# Refining a nanobody against an Aquimarina lipocalin-like protein

The starting design is a nanobody of 121 residues: QVQLVESGGGLVQAGGSLRLSCAASGYTSGVYKYGWFRQAPGKEREGVAAMRWGGGRTLYADSVKGRFTISRDKGKNTVYLQMDSLKPEDTATYYCAAKYFDGSGLVKTQWGQGTQVTVSS

Its target is a lipocalin-like domain-containing protein from Aquimarina: MKKITFLFFLTSMLIFQSCSSDSDEDSGASLPDEITYGREKVTISSALIEDFGNGFNGYNYDFTLKGTLDGKEYSFYVELYSPVIENDNRFRSGIFSYNPNPTEPAFFFDDAYITVDGQRVNVTGGKITVNANSDTNFEFTTDVSIENGKSMSVLYDGQFTVVSGR

Predicted complex (target, then binder):
């Protein structure tokens, strides 16, 4: 029902363009929830967070966002580290900068990839913004460059499956 | 599959040193990062140190910076954790972990079984 409603809401947002204030608060419908890669726009159908906990100059969440277009799987993966403040061990919302040589507590990442039909392309720079709506619902947006020079972005505001990284 | 075996744990007095080893075997060609984690009884697991296998950057927990050193021996497919100036607070089970790309290009994590480190006062 909700997935079908979302598909109908994409179409219904054109039809219903009612600007219902209630749906804006609950769904974050302002973002398209898609991976862009070159000219391809891929609807995100899976959003996963693996919680690796405190350590390594920060608190670590690993994000995986995936979708399929024309039988090809598009998967964005990043290992985000947020600063740990004394005795407050949790992941924090913020703007994460690509930083392959972190020397101080910061919002950073150094491992991020887009995989298209099994072919991995490294992220080589930029920023990723994460805003928590709740413990399991996040706005996730990218402004990054990738090694093959294609345009690439991930825009998502919604529910994540949050699991232990083990 | 990657197989990881930790060794080198034991009992040591505060101020002492230990060197942990993590020997990797099996499917190791896809591994791009190794890390050490630790978990004390009643506490959440925490990351201690990590390094990229191909060289370059290391990451450390603030609590171990300057006392612990992660390193590798490519020829033995082994990652080490040198632990100096040990404190009772370092008492934990220490786990090696490897991140690798599977055959479909997705990232997976493999864990070792752990080795106990006990630091007495």
């Amino acid at each position: 029902m909700k997935k079908i409603t979302f598909l109908f809401f994409l179409t219904s947002m054109l039809i219903f363009q009612s600007c219902s204030s209630d749906s804006d608060e609950d769904s974050g419908a302002s973002l398209p929830d898609e991976i862009t890669y070159g000219r391809e726009k891929v609807t995100i159908s899976s959003a996963l967070i693996e919680d690796f906990g405190n350590g390594f100059n920060g608190y670590n969440y690993d994000f995986t966002l995936k979708g399929t277009l024309d039988g090809k799987e598009y998967s964005f993966y990043v290992e985000l580290y947020s600063p740990v403040i004394e005795n407050d061990n949790r992941f924090r919302s913020g703007i994460f900068s690509y930083n392959p040589n972190p020397t101080e507590p910061a919002f950073f990442f150094d491992d991020a990839y887009i995989t298209v039909d099994g072919q991995r392309v490294n992220v080589t720079g930029g920023k990723i913004t994460v805003n928590a709506n709740s413990d399991t619902n996040f706005e996730f947006t990218t402004d990054v460059s990738i090694e093959n020079g294609k345009s690439m972005s991930v825009l998502y505001d919604g529910q994540f499956t949050v699991v232990s990284g083990r | 599959q990657v197989q990881l075996v930790e060794s080198g744990g034991g009992l040591v007095q505060a101020g002492g040193s230990l060197r942990l080893s993590c020997a990797a075997s099996g499917y190791t060609s896809g591994v791009y990062k190794y890390g050490w984690f630790r978990q004390a009884p009643g506490k959440e697991r925490e990351g201690v140190a990590a390094m990229r296998w191909g060289g370059g950057r290391t990451l450390y927990a603030d609590s171990v910076k300057g006392r612990f050193t992660i390193s590798r021996d490519k020829g033995k497919n082994t990652v080490y954790l040198q632990m100096d100036s040990l404190k009772p607070e370092d008492t934990a089970t220490y786990y090696c972990a490897a991140k690798y790309f599977d055959g479909s290009g997705l990232v997976k994590t493999q864990w070792g079984q752990g080795t106990q480190v006990t630091v007495s006062s």

All structures and binding changes here come from computational predictions, not measurements. Residues are numbered sequentially along each chain, without an antibody numbering scheme.

The nanobody lies across the target's strands and neighboring loops. From CDR1, Y32 hydrogen bonds to target E79, while K33 forms salt bridges with target E79 and D111. From CDR2, R52 and R57 pair with target D111 and D110, respectively. CDR3 sets K99 against target D62 and places F101 and V107 on target tyrosines. The framework takes part too, with F37 resting on target F52 and F56, and W111 on target F52, G165 and R166. This design is the first running best.

## Variant 1: S104P and L106I

Together, S104P and L106I are predicted to make the nanobody bind far worse. Both original CDR3 residues only graze the target, S104 near target T115 and G118, and L106 near target K66, E73 and S75. The variant cannot be placed reliably, and such light contacts do not explain the loss. Proline and a beta-branched side chain may restrict the loop's shape.

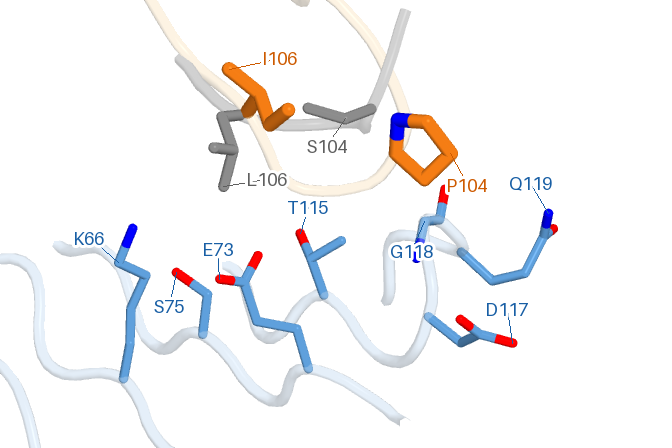
S104P and L106I overlaid on the earlier pose near target K66, E73 and T115, with old side chains gray, new ones orange and target residues blue. Throughout, dashed lines are the polar contacts of just the one model drawn; the text follows the consensus of the predictions, so the two can differ.

## Variant 2: K99L and F101A

Engineered into the running best, K99L and F101A greatly loosen predicted binding. In CDR3, K99 forms a salt bridge with target D62 and a hydrogen bond with target Y77, while F101 lies against target Y113 and R120. No dependable pose emerges for the variant. Losing either the positive charge or the aromatic ring could be responsible.

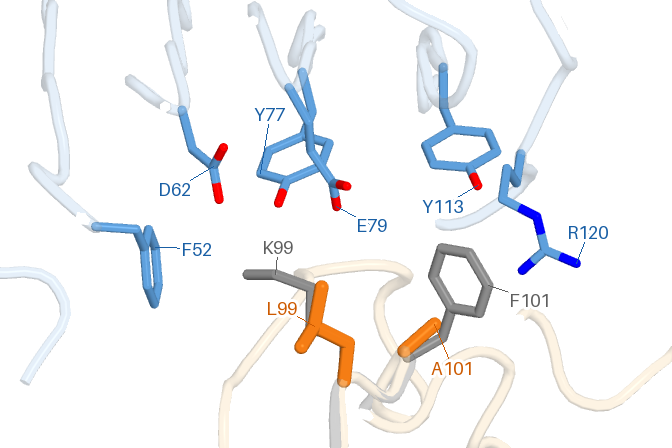
K99L and F101A overlaid on the earlier pose, with target D62, Y77, Y113 and R120.

## Variant 3: K33R

In this model, K33R appears to leave the nanobody far worse at binding. The CDR1 lysine bridges target E79 and D111, and with arginine the docking becomes uncertain. Because this lone change keeps the positive charge, charge is evidently not enough. The broader guanidinium group may fit poorly between the two carboxylates.

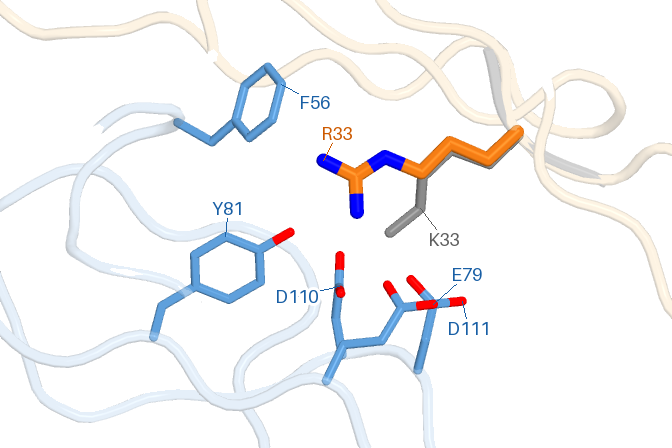
K33R overlaid on the earlier pose, with target E79, Y81 and D111.

## Variant 4: Y32N and A50T

According to the structural model, Y32N with A50T sharply decreases binding. Binder Y32 hydrogen bonds to target E79, and A50 in CDR2 sits against target F56. The new contacts cannot be read with confidence. Asparagine may be too short to reach the glutamate, or threonine may crowd the phenylalanine ring.

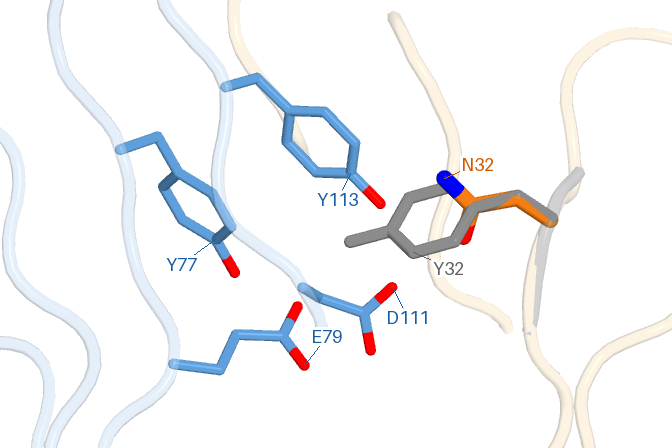
Y32N overlaid on the earlier pose, with target Y77, E79 and Y113.

## Variant 5: A50I and R57W

A50I and R57W are expected to make the nanobody bind much more weakly. In CDR2, the small A50 meets target F56, while R57 rests on target P100 and pairs with target D110. The variant finds no convincing placement. Tryptophan cannot replace that salt bridge, and isoleucine may need more room than the site offers.

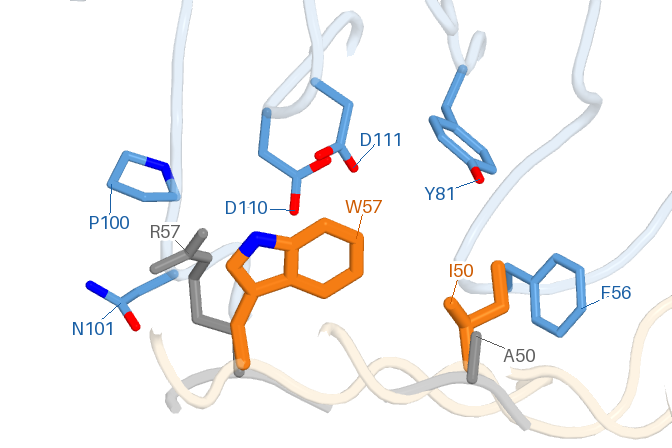
A50I and R57W overlaid on the earlier pose, with target F56, P100 and D110.

## Variant 6: Y32H and V107W

Introducing Y32H and V107W loosens modelled binding severely. Beforehand, binder Y32 bonds to target E79, and V107 in CDR3 leans on target Y77. Afterward, the nanobody's position is unresolved. Histidine may miss the hydrogen bond, or the large indole may hold CDR3 away from the strands. The starting design remains the running best.

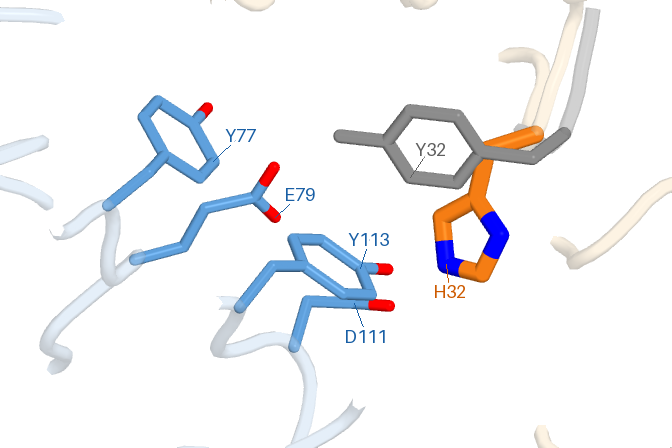
Y32H overlaid on the earlier pose, with target Y77, E79 and Y113.

## Variant 7: L59R and S104R

In this model, L59R and S104R appear to leave the nanobody better at binding. In CDR2, L59 touches target F56. R59 keeps that contact, reaches target F108 and adds a salt bridge with target D110. Arginine plausibly suits this spot because its long chain can lie along rings while its tip meets an acid.

In CDR3, R104 turns the serine's glancing contact into a salt bridge with target E73, although it also approaches the like charge of target K66. Elsewhere, binder K99 gains contact with target F52, and binder T109 bonds to target E50. Either change could drive the gain, and both enter the running best.

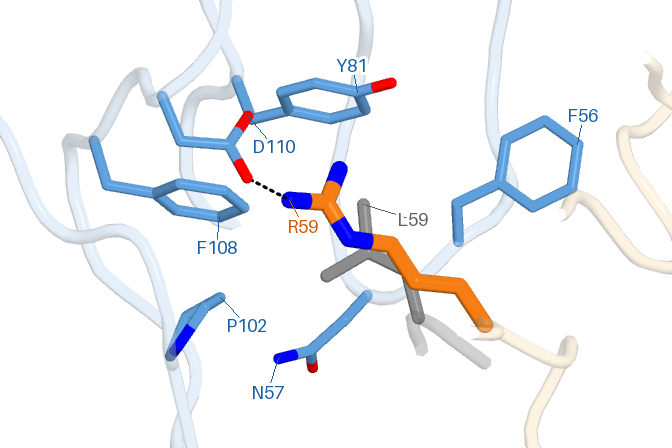
L59R with target F56, F108 and D110.

## Variant 8: R52Y

According to the structural model, R52Y increases binding. The CDR2 arginine forms a salt bridge with target D111, whereas tyrosine lies against that residue and hydrogen bonds to both it and target D110. The bond from binder T109 to target E50 drops out. Even beside acids, a ring that offers packing and a hydrogen bond donor can apparently outdo a positive charge. R52Y is carried forward.

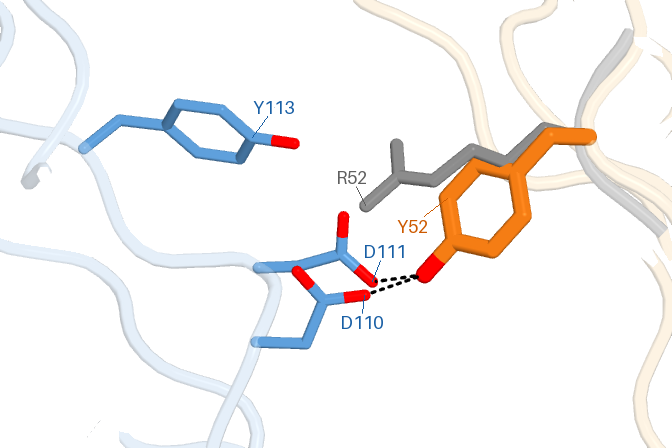
R52Y with target D110, D111 and Y113.

## Variant 9: Y32W and L106I

Y32W and L106I are predicted to make the nanobody bind far worse. Binder W32 settles against target Y113 and gives up the hydrogen bond to target E79, while I106, like the leucine, only brushes the surface. Binder K99 also loses its packing against target E79, and binder V107 its contact with target Y113. The tryptophan may disturb this shared patch, but an effect of isoleucine on CDR3 cannot be excluded.

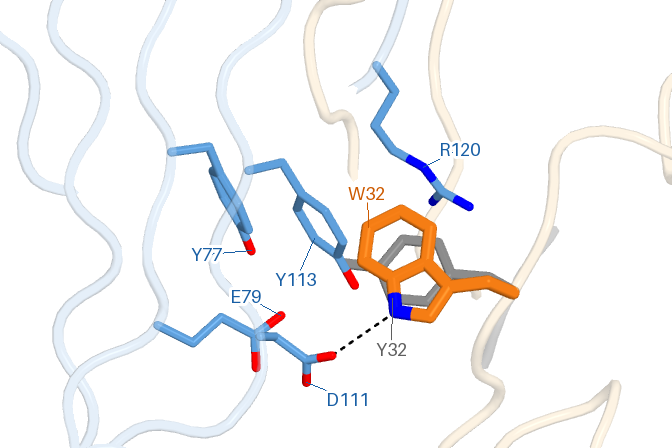
Y32W with target Y77, E79 and Y113.

## Variant 10: K33M and T109S

Built into the running best, K33M and T109S greatly weaken computed binding. Binder K33 pairs with target E79 and D111, and T109 in CDR3 touches target F52. The variant yields no trustworthy pose. Methionine cannot form the salt bridges, which fits the sensitivity seen with K33R, though losing threonine's methyl group may also matter.

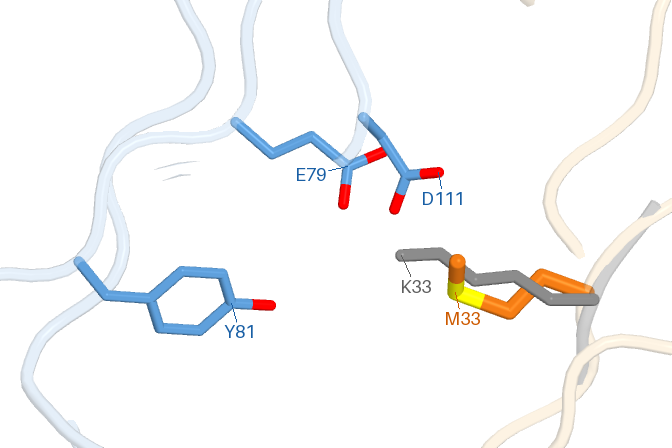
K33M overlaid on the earlier pose, with target E79, Y81 and D111.

## Variant 11: W53A and G105N

In this model, W53A and G105N appear to leave the nanobody much worse at binding. W53 in CDR2 has no lasting contact with the target, and G105 in CDR3 bonds through its backbone to target T115. The variant's placement is uncertain, so contacts offer little explanation. Removing a large ring or replacing a flexible glycine could each alter a loop's shape.

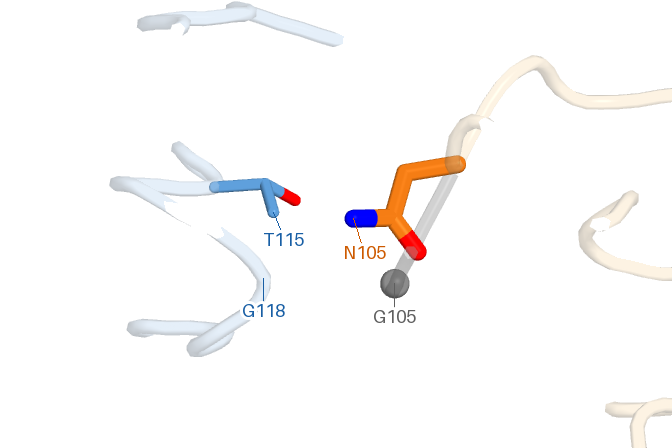
G105N with target T115 and G118.

## Variant 12: Y52R and L106P

According to the structural model, Y52R with L106P strongly decreases binding. Binder position 52 trades the tyrosine's contacts for its former salt bridge with target D111, undoing an earlier gain. P106 meets target T64, where leucine only skimmed the nearby strands. Binder F101 leaves target Y113 and R120 for target T115, and binder K99 loses its packing against target E79, suggesting that proline reshapes CDR3.

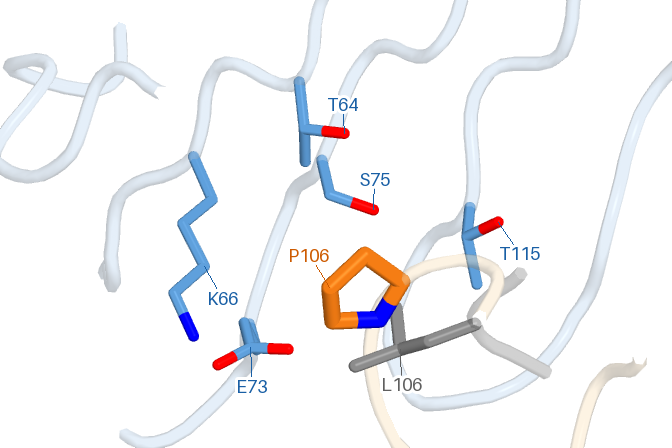
L106P with target T64, K66, E73 and T115.

## Variant 13: G54D and G105N

G54D and G105N are predicted to make the nanobody bind better. Position 54 in CDR2 makes no persistent target contact as either residue. Binder N105 retains the backbone bond to target T115, adds hydrogen bonds to target R120 and the backbone of target G118, and rests against that arginine.

The amide's new contacts offer a plausible explanation, although an indirect effect of D54 remains possible. Since G105N also occurs in variant 11, W53A now looks the likelier cause of that loss. G54D and G105N both join the running best.

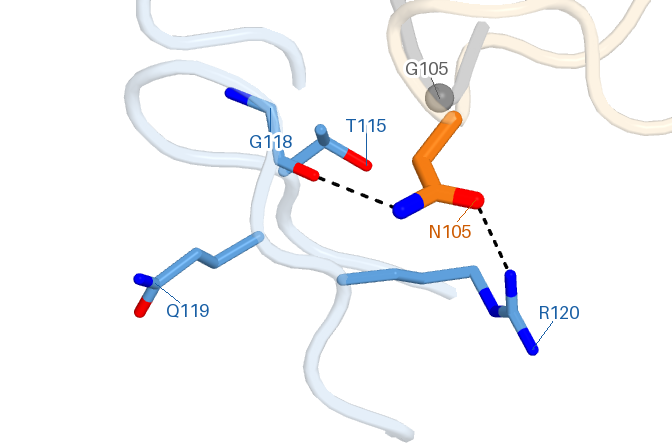
G105N with target T115, G118, Q119 and R120.

## Variant 14: Y52W and R59L

Engineered into the running best, Y52W and R59L loosen predicted binding drastically. Binder Y52 touches and hydrogen bonds to target D111, while R59 spans target F56 and D110. The variant has no reliable docked arrangement. Leucine cannot keep the salt bridge to target D110, but this pair alone cannot separate that loss from tryptophan's added bulk.

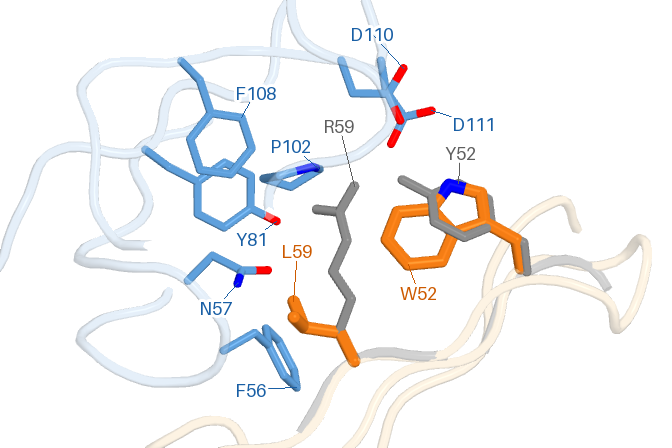
Y52W and R59L overlaid on the earlier pose, with target F56, D110 and D111.

## Variant 15: Y52W

In this model, Y52W alone appears to leave binding about the same. Tryptophan, like tyrosine, lies against target D111 and hydrogen bonds to it, and binder R57 picks up packing against target P100. Either polar aromatic seems to serve, which points to R59L as the main liability in variant 14. The running best keeps Y52.

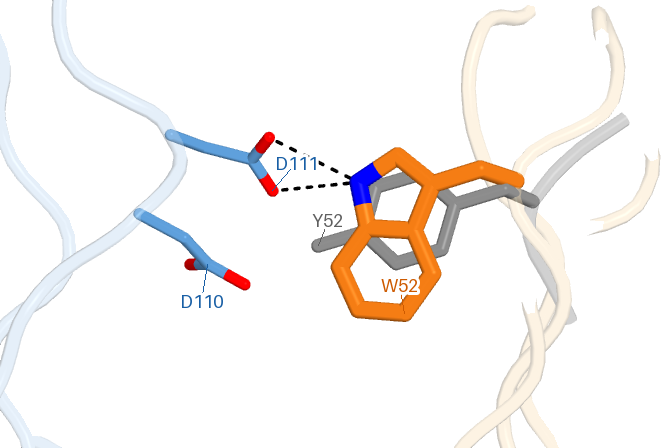
Y52W with target D110 and D111.

## Variant 16: Y32L and L106D

According to the structural model, Y32L with L106D decreases binding. Binder L32 exchanges the hydrogen bond to target E79 for contact with target Y113. Binder L106 rests on target T115 in the running best, whereas D106 pairs with target K66 but sits near the negative target E73.

Binder R104 loses its salt bridge to that glutamate, and binder F37 and F101 lose contact with target F52 and Y113, respectively. New CDR3 contacts with target E73, T115 and G118 apparently do not compensate. Neither change is kept.

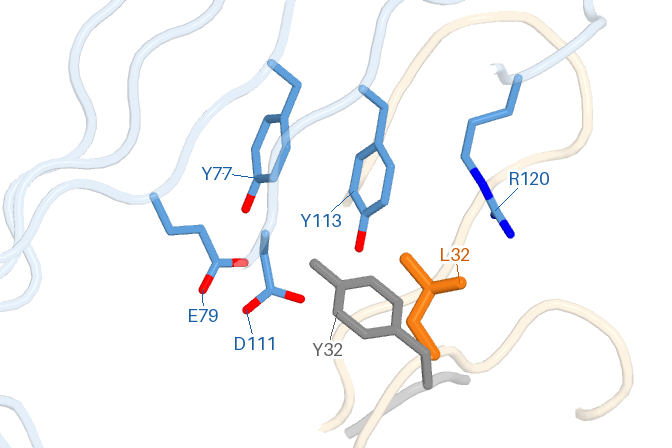
Y32L with target Y77, E79 and Y113.

## The final design and what the target wants

The best design overall is variant 13: QVQLVESGGGLVQAGGSLRLSCAASGYTSGVYKYGWFRQAPGKEREGVAAMYWDGGRTRYADSVKGRFTISRDKGKNTVYLQMDSLKPEDTATYYCAAKYFDGRNLVKTQWGQGTQVTVSS

It carries R52Y, G54D, L59R, S104R and G105N. Its interface is modelled with confidence, and its predicted binding is far better than that of the starting design.

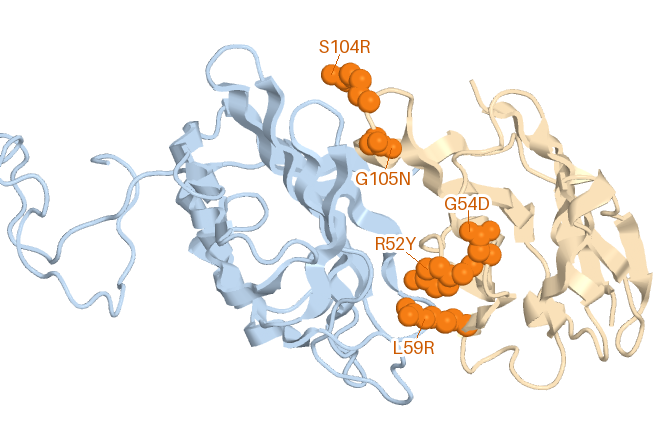
The final complex, with the target pale blue, the binder pale orange and side chains that differ from the start as orange spheres.

The predictions favor a binder that meets the target's acids with well-placed positive groups: K33 at target E79 and D111, R57 and R59 at target D110, K99 at target E50 and D62, and R104 at target E73. Shape matters alongside charge. Binder position 33 prefers lysine to arginine, and position 52 prefers an aromatic hydrogen bond donor, either tyrosine or tryptophan.

The favored designs also cover the target's rings. Binder F37, A50, T109 and W111 gather around target F52 and F56, while binder F101 and V107 cover target Y113 and Y77. An asparagine at binder position 105, tested successfully only alongside D54, suits target G118 and R120.

The predictions argue against removing the positive charges at binder positions 33, 57, 59 and 99, putting proline at 104 or 106, or enlarging A50 and V107. They also favor keeping Y32, W53, F101 and L106. Most of these cautions rest on paired changes, so they mark risky positions without proving which residue is responsible.